# Reshaping a minibinder against gamma-glutamylcyclotransferase

The target is a gamma-glutamylcyclotransferase from Verrucomicrobiota: MGEGIANTIYFAYGSNMCPEQMAARCPGGPALGRAELSDWRFLINTRTYATIEPSPGAVTHGVLWSLTLRHITELDRYEAVVEGMYHKTSLIVQKAGDPVEALVYIDSVCELGQPKPGYLQTILDGAANFALPTEYIADLARDWGEANATSGPRE

The starting binder has 63 residues: QLTEQERLDLAFDEFRRRFLRRRARRRRRSDDDDDDAAAIAADIDLYLREFEQNYPDVDLDFG

Modelled complex:
């Protein structure tokens, strides 16, 4: 049997939803399509980058990737895991109604900020490419777009 | 030759190694475990600011 090598399922909710970015970072790692993470909300933090935090009733939408150990080593580098910026965890996401255990990178800084120039558009392009729900994409653009740059999704 | 992205990745790796070396020296004299999370957060903020100053054309597109 040629079994025994299993890829890691990775849930991307930010700029790693962008296919061009992931093709550069994790060549040959296929996208598995969109997924949902219940009870977590998306935000741009004061570091100007995406993260998620527990939030009952919220849903974060994203994209699943099937990645090798070598791919994960590259992602850890890119997410500044050794530096202590993003931290790895395992969460249960829903793919077409089925629970899937997935690797997720989370920055514990949850104070609301603004995205750096171009960053939100990369996220929106990835979200559109994978057909994330239209209302979710509209909410991201409304909440984090330039019209709300000074205050984020509140106020 | 290297692509633009490969060249930027190499500059990023050099900057990361220099940053971690500097942080290790600072923490060796701090010796305060109760503030490790806050110290790490401050180091990350400094790291991002310094990177933007030194490499303004490179995007750190955290995922």
């Amino acid at each position: 049997m040629g079994e025994g090598i299993a890829n890691t399922i990775y849930f991307a909710y930010g700029s790693n939803m962008c296919p061009e970015q992931m093709a550069a970072r994790c060549p040959g790692g296929p996208a598995l399509g969109r997924a949902e993470l219940s009870d977590w909300r998306f935000l741009i933090n004061t570091r100007t980058y995406a993260t998620i935090e527990p939030s009952p009733g919220a849903v974060t939408h994203g994209v699943l990737w099937s990645l090798t150990l070598r791919h994960i080593t590259e992602l850890d580098r890119y997410e500044a895991v050794v530096e202590g910026m993003y931290h790895k965890t395992s969460l249960i996401v829903q793919k077409a109604g089925d629970p899937v255990e997935a690797l997720v990178y989370i920055d514990s800084v949850c104070e609301l900020g603004q995205p750096k120039p171009g960053y939100l558009q990369t996220i929106l392009d990835g979200a559109a490419n994978f057909a994330l729900p239209t209302e979710y994409i509209a909410d991201l653009a409304r909440d984090w777009g330039e019209a709300n740059a000074t205050s984020g999704p509140r106020e | 030759q290297l692509t633009e992205q490969e060249r930027l990745d190499l500059a990023f790796d050099e900057f990361r190694r220099r940053f971690l070396r500097r942080r290790a020296r600072r923490r060796r004299r701090s010796d305060d475990d109760d503030d490790d999370a806050a110290a790490i957060a401050a180091d990350i903020d400094l790291y991002l600011r310094e990177f933007e100053q030194n490499y303004p054309d490179v995007d750190l597109d955290f995922g």

The binder meets the site with two helices and a C-terminal loop. Helix 1 runs along target R77, Y78 and E83, and helix 2 covers target R47, G84 and M85. The loop reaches target S15 and K116, and sets binder F62 in a largely aromatic pocket.

All structures and binding effects here are computed, not measured. Each step changes the baseline, meaning the best binder so far.

## 1. Positions 13 and 48

We begin with D to L at position 13 and L to M at position 48. Binder D13 forms a salt bridge with target R77, and L48 rests against target R47 and M85. After these changes, predicted affinity is lower.

The model cannot place this variant reliably, and the baseline stays. Losing the salt bridge is a plausible cost, though methionine may also fit poorly.

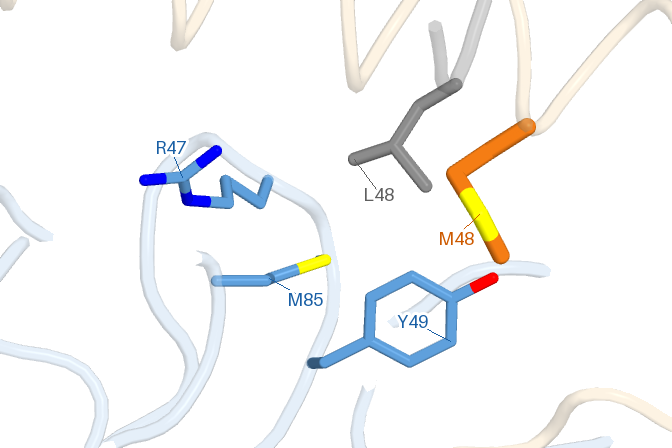
L to M at position 48, with the old side chain gray, the new one orange, and target R47, Y49 and M85 blue. Dashes in these pictures mark polar contacts in a single prediction; some don't hold up in repeat predictions, and the text doesn't count them.

## 2. Positions 23 and 61

Next come R to N at position 23 and D to P at position 61. Binder R23 hydrogen-bonds to the backbone of target V82 and E83, while D61 pairs with target K116 and bonds through its backbone to target S15. Modelled binding is worse than the baseline's.

No dependable structure emerges, and both changes are dropped. Asparagine may lack arginine's reach, or proline may constrain the loop.

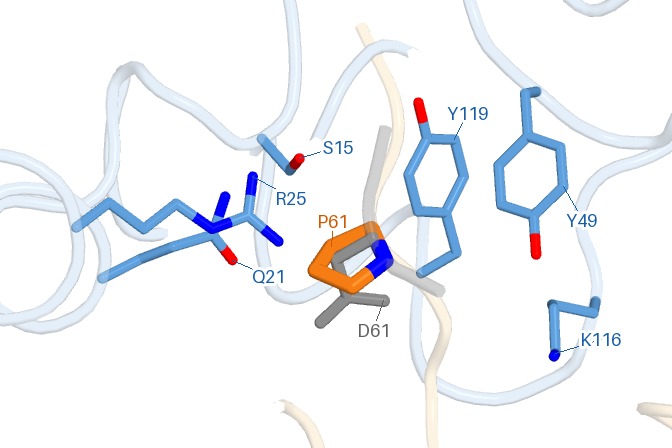
D to P at position 61, with target S15, K116 and Y119.

## 3. Positions 40 and 61

This step makes I to V at position 40, which grazes target E83, and D to L at position 61, the partner of target S15 and K116. Predicted affinity is maintained relative to the baseline, which stays.

Binder L61 lies against target Q21 and Y119, its backbone bonding to target R25, while V40 has no lasting contact. The new packing may offset lost polar contacts, including binder D45's salt bridge to target R47.

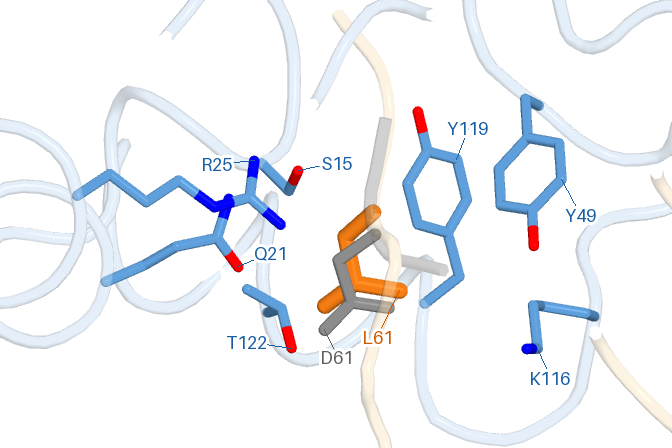
D to L at position 61, with target Q21, R25 and Y119.

## 4. Positions 12 and 62

Here we have F to N at position 12 and F to Y at position 62. Binder F12 leans on target Y78, and F62 sits among target Y49, Y78, E79, M85 and Y86. Modelling suggests that the binder loses affinity, so the pair is set aside.

The bound arrangement is uncertain. The pocket may not accommodate an added hydroxyl, but this step cannot separate the two changes.

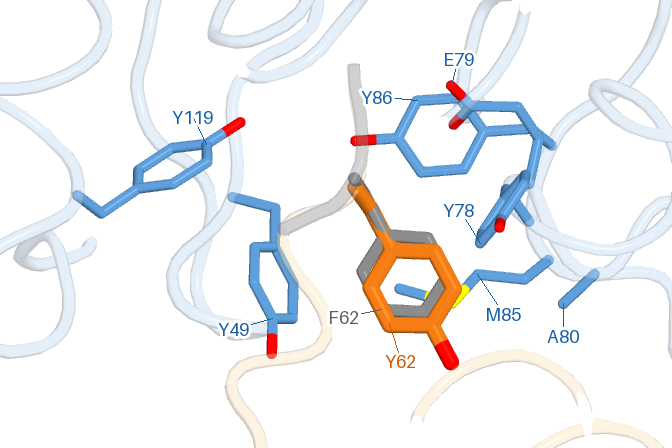
F to Y at position 62, with target Y49, Y78, E79, M85 and Y86.

## 5. Positions 5, 16 and 44

The changes are Q to H at position 5, R to D at position 16 and I to E at position 44. Binder Q5 hydrogen-bonds to target Y78, R16 pairs with target E83, and I44 covers target R47, G84 and M85. Afterwards, expected affinity is lower.

The variant has no reliable placement and is discarded. Binder D16 could repel target E83, and E44 would put a charge where a hydrophobic side chain was packed.

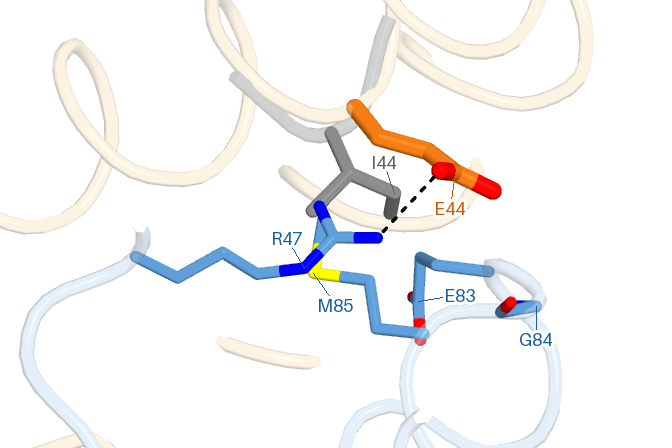
I to E at position 44, with target R47, G84 and M85.

## 6. Positions 20, 48 and 59

Now take L to I at position 20, L to Y at position 48 and D to E at position 59. Binder L20 has no stable contact, L48 touches target R47 and M85, and D59 pairs with target K116. Computed binding is worse than the baseline's, and nothing carries forward.

Tyrosine may be too bulky at position 48, but without a trustworthy structure that is a guess.

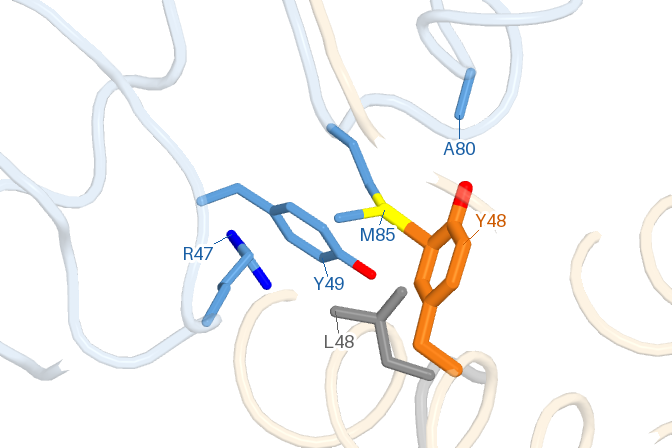
L to Y at position 48, with target R47, Y49 and M85.

## 7. Position 61

The sole change is D to Q at position 61, where aspartate contacts target S15 and K116. Predicted affinity increases, making this the new baseline.

Binder Q61 nestles against target Y119 and T122, hydrogen-bonds to the latter, and bonds through its backbone to target R25. Backbone bonds at binder F62 and G63 also rearrange. Leucine packed here too in step 3, without a net gain, so glutamine's advantage may be that it combines packing with a polar tip.

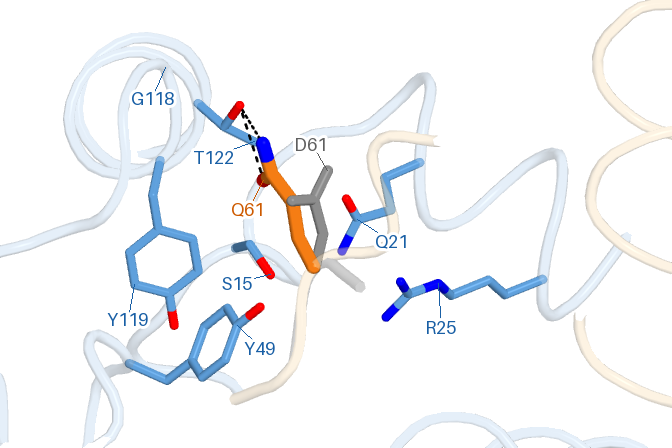
D to Q at position 61, with target R25, Y119 and T122.

## 8. Position 16

This step tests R to M at position 16. The arginine lies against target R77 and E83, close to the former's like charge and salt-bridged to the latter. Modelling suggests a loss of affinity, so arginine stays.

No convincing complex is predicted. Presumably this charged patch prefers a polar partner, even at the price of some repulsion.

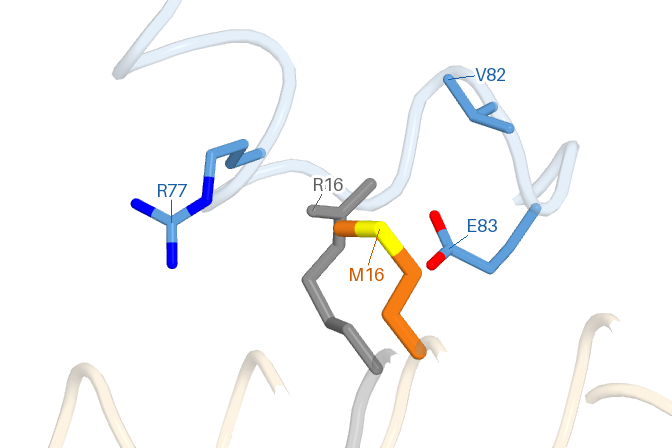
R to M at position 16, with target R77, V82 and E83.

## 9. Positions 41 and 44

Helix 2 receives A to V at position 41 and I to N at position 44. Binder A41 just brushes target R47, while I44 lies over target R47, G84 and M85. After these changes, predicted affinity is far lower, and both are dropped.

The new contacts are unresolved. As in step 5, a polar residue at position 44 probably sacrifices packing, although valine might also crowd target R47.

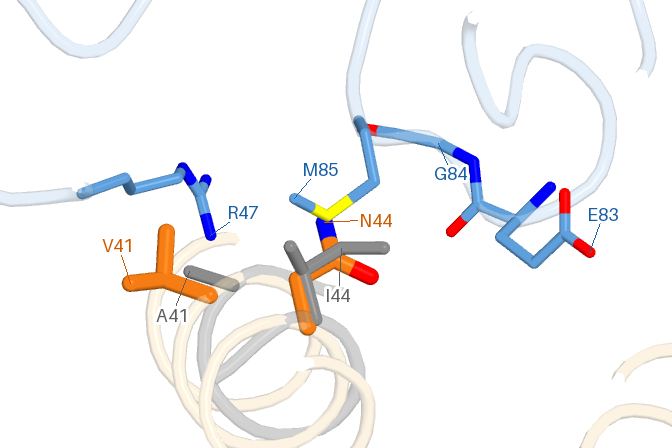
I to N at position 44 and A to V at position 41, with target R47, G84 and M85.

## 10. Positions 23, 48 and 62

This variant combines R to N at position 23, L to F at position 48 and F to Q at position 62. Binder R23 holds the backbone of target V82 and E83, L48 meets target R47 and M85, and F62 occupies the aromatic pocket. Modelled binding is far worse, and the baseline stands.

The model finds no secure placement. Removing the ring from the pocket is my main suspect, but the other changes could contribute.

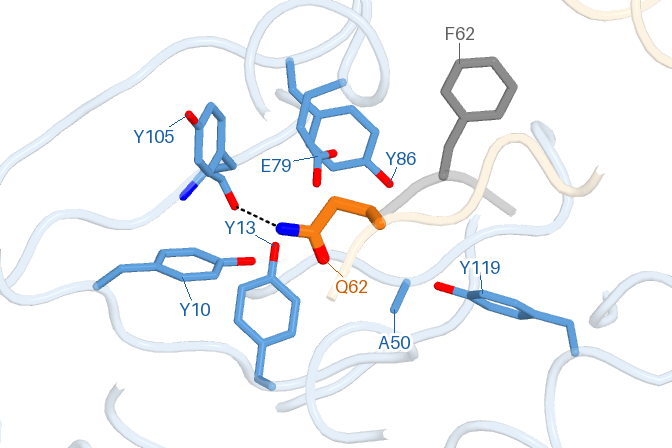
F to Q at position 62, with target E79, Y86 and Y119.

## 11. Positions 19, 29 and 41

Next are F to V at position 19, R to A at position 29 and A to S at position 41. Binder F19 rests on target E83, R29 has no regular partner, and A41 skims target R47. Computed affinity increases, and all three join the baseline.

Binder V19 still touches target E83, and A29 remains free. Binder S41 hydrogen-bonds to target R47 through side chain and backbone, which may explain the gain even though Q61 loses its bond to target T122.

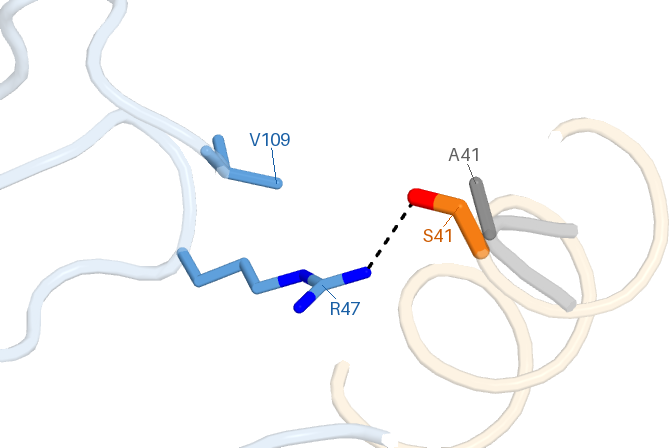
A to S at position 41, with target R47 and V109.

## 12. Positions 16 and 59

We now make R to Q at position 16 and D to F at position 59, replacing residues salt-bridged to target E83 and K116, respectively. Modelling suggests that the binder retains its affinity, and the baseline is unchanged.

Binder Q16 stays against target E83, while F59 hardly reaches target P117. New contacts, including binder F15 with target E83 and binder E52 with target K116, may compensate. Set beside step 8, this hints that position 16 can manage with a neutral polar residue.

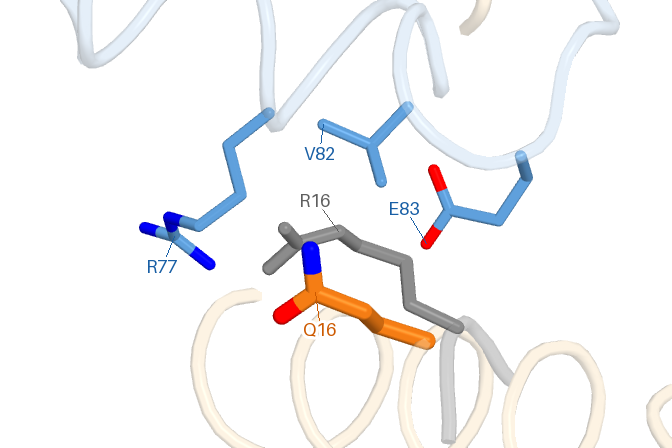
R to Q at position 16, with target R77, V82 and E83.

## 13. Positions 52 and 59

The changes are E to D at position 52, which has no persistent contact, and D to V at position 59, which pairs with target K116. Afterwards, predicted affinity is higher, and both are kept.

Binder D52 takes over the salt bridge, V59 settles against target K116 and Y119, and the backbone of binder V58 bonds to the same lysine. Engaging both its charged tip and its hydrocarbon stem probably helps.

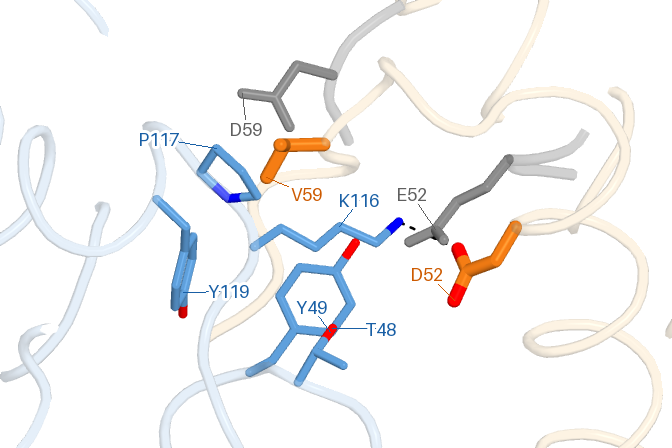
D to V at position 59 and E to D at position 52, with target K116 and Y119.

## 14. Positions 44 and 61

This step pairs I to V at position 44 with Q to D at position 61. Binder I44 covers target R47, G84 and M85, while Q61 touches target Q21 and bonds through its backbone to target S15 and R25. Expected binding is worse than the baseline's, so neither is kept.

Binder V44 no longer reaches target G84, and D61 keeps the backbone bonds but loses target Q21. Both shorter side chains seem to give up useful packing.

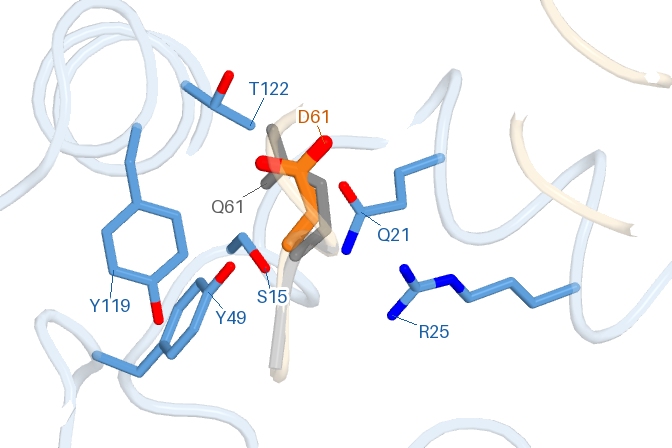
Q to D at position 61, with target S15, Q21 and R25.

## 15. Positions 12 and 47

Here the changes are F to N at position 12 and Y to V at position 47. Binder F12 lies against target R77 and Y78, and binder Y47 has no sustained contact. Predicted affinity increases, and this becomes the baseline.

Binder N12 touches target Y78 and hydrogen-bonds to its backbone, D9 regains a bond to that tyrosine, and V47 stays unengaged. The added polar bonds may outweigh the lost ring. This also points to binder Y62 as the likelier problem in step 4, though the background differs.

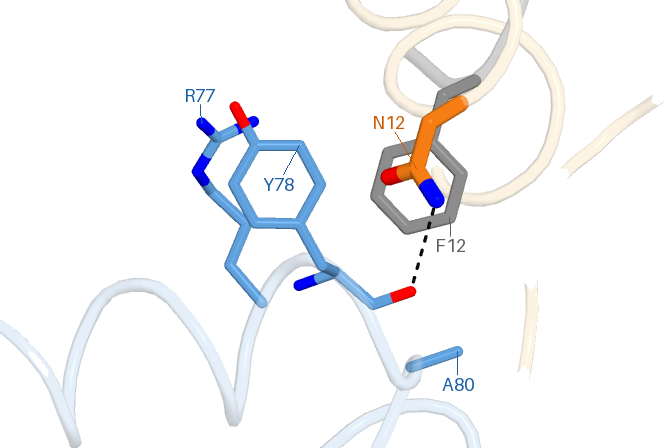
F to N at position 12, with target R77, Y78 and A80.

## 16. Positions 8, 39 and 43

This step brings L to E at position 8, A to G at position 39 and D to S at position 43. None of the old residues contacts the target consistently. Modelling suggests that the binder gains affinity, and all three are adopted.

Binder E8 forms a salt bridge with target R25, while G39 and S43 make no steady contact. Elsewhere, binder I40 meets target G84, and S41 loses its backbone bond to target R47. The new charge pair is the likeliest contributor, though it is not tested alone.

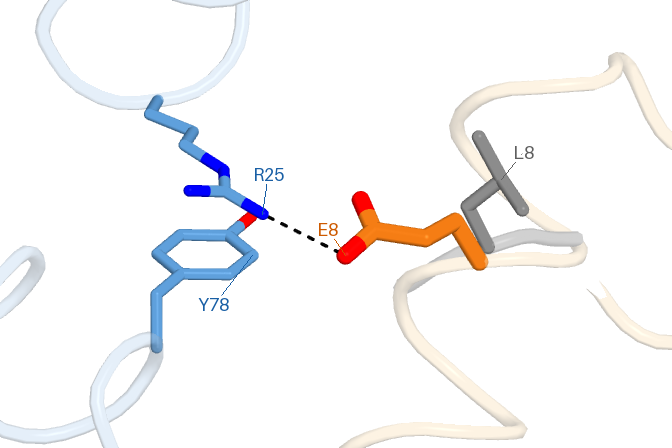
L to E at position 8, with target R25 and Y78.

## What this target wants

The best design comes from step 16 and also carries the changes from steps 7, 11, 13 and 15: QLTEQEREDLANDEFRRRVLRRRARRRRASDDDDDDAAGISASIDLVLREFDQNYPDVVLQFG

It is predicted to bind far better than the start, with a confidently modelled interface.

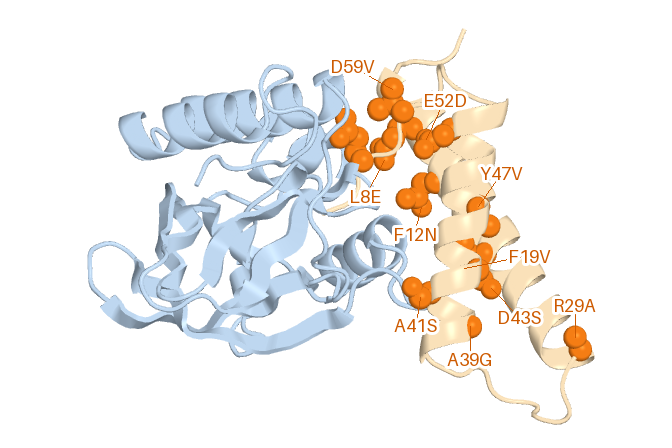
The final complex, with the target pale blue, the binder pale orange and side chains that differ from the start as orange spheres.

The predictions favor a binder that keeps its hydrophobic anchors: F62 in the aromatic pocket, I44 over target R47, G84 and M85, and L48 beside target R47. Around them, acidic binder residues E8, D13, D45 and D52 meet target R25, R77, R47 and K116, respectively, while binder R16 and R23 engage the region around target E83.

They also favor neutral hydrogen-bonding side chains on the binder: N12 at target Y78, S41 at target R47 and Q61 near target T122. Position 59 can be valine when D52 supplies the charge.

In the binder, the predictions argue against methionine at position 16 and aspartate at position 61. Less certainly, because these changes came in groups, they also discourage replacing F62, putting methionine or an aromatic ring at position 48, and making position 44 smaller or polar.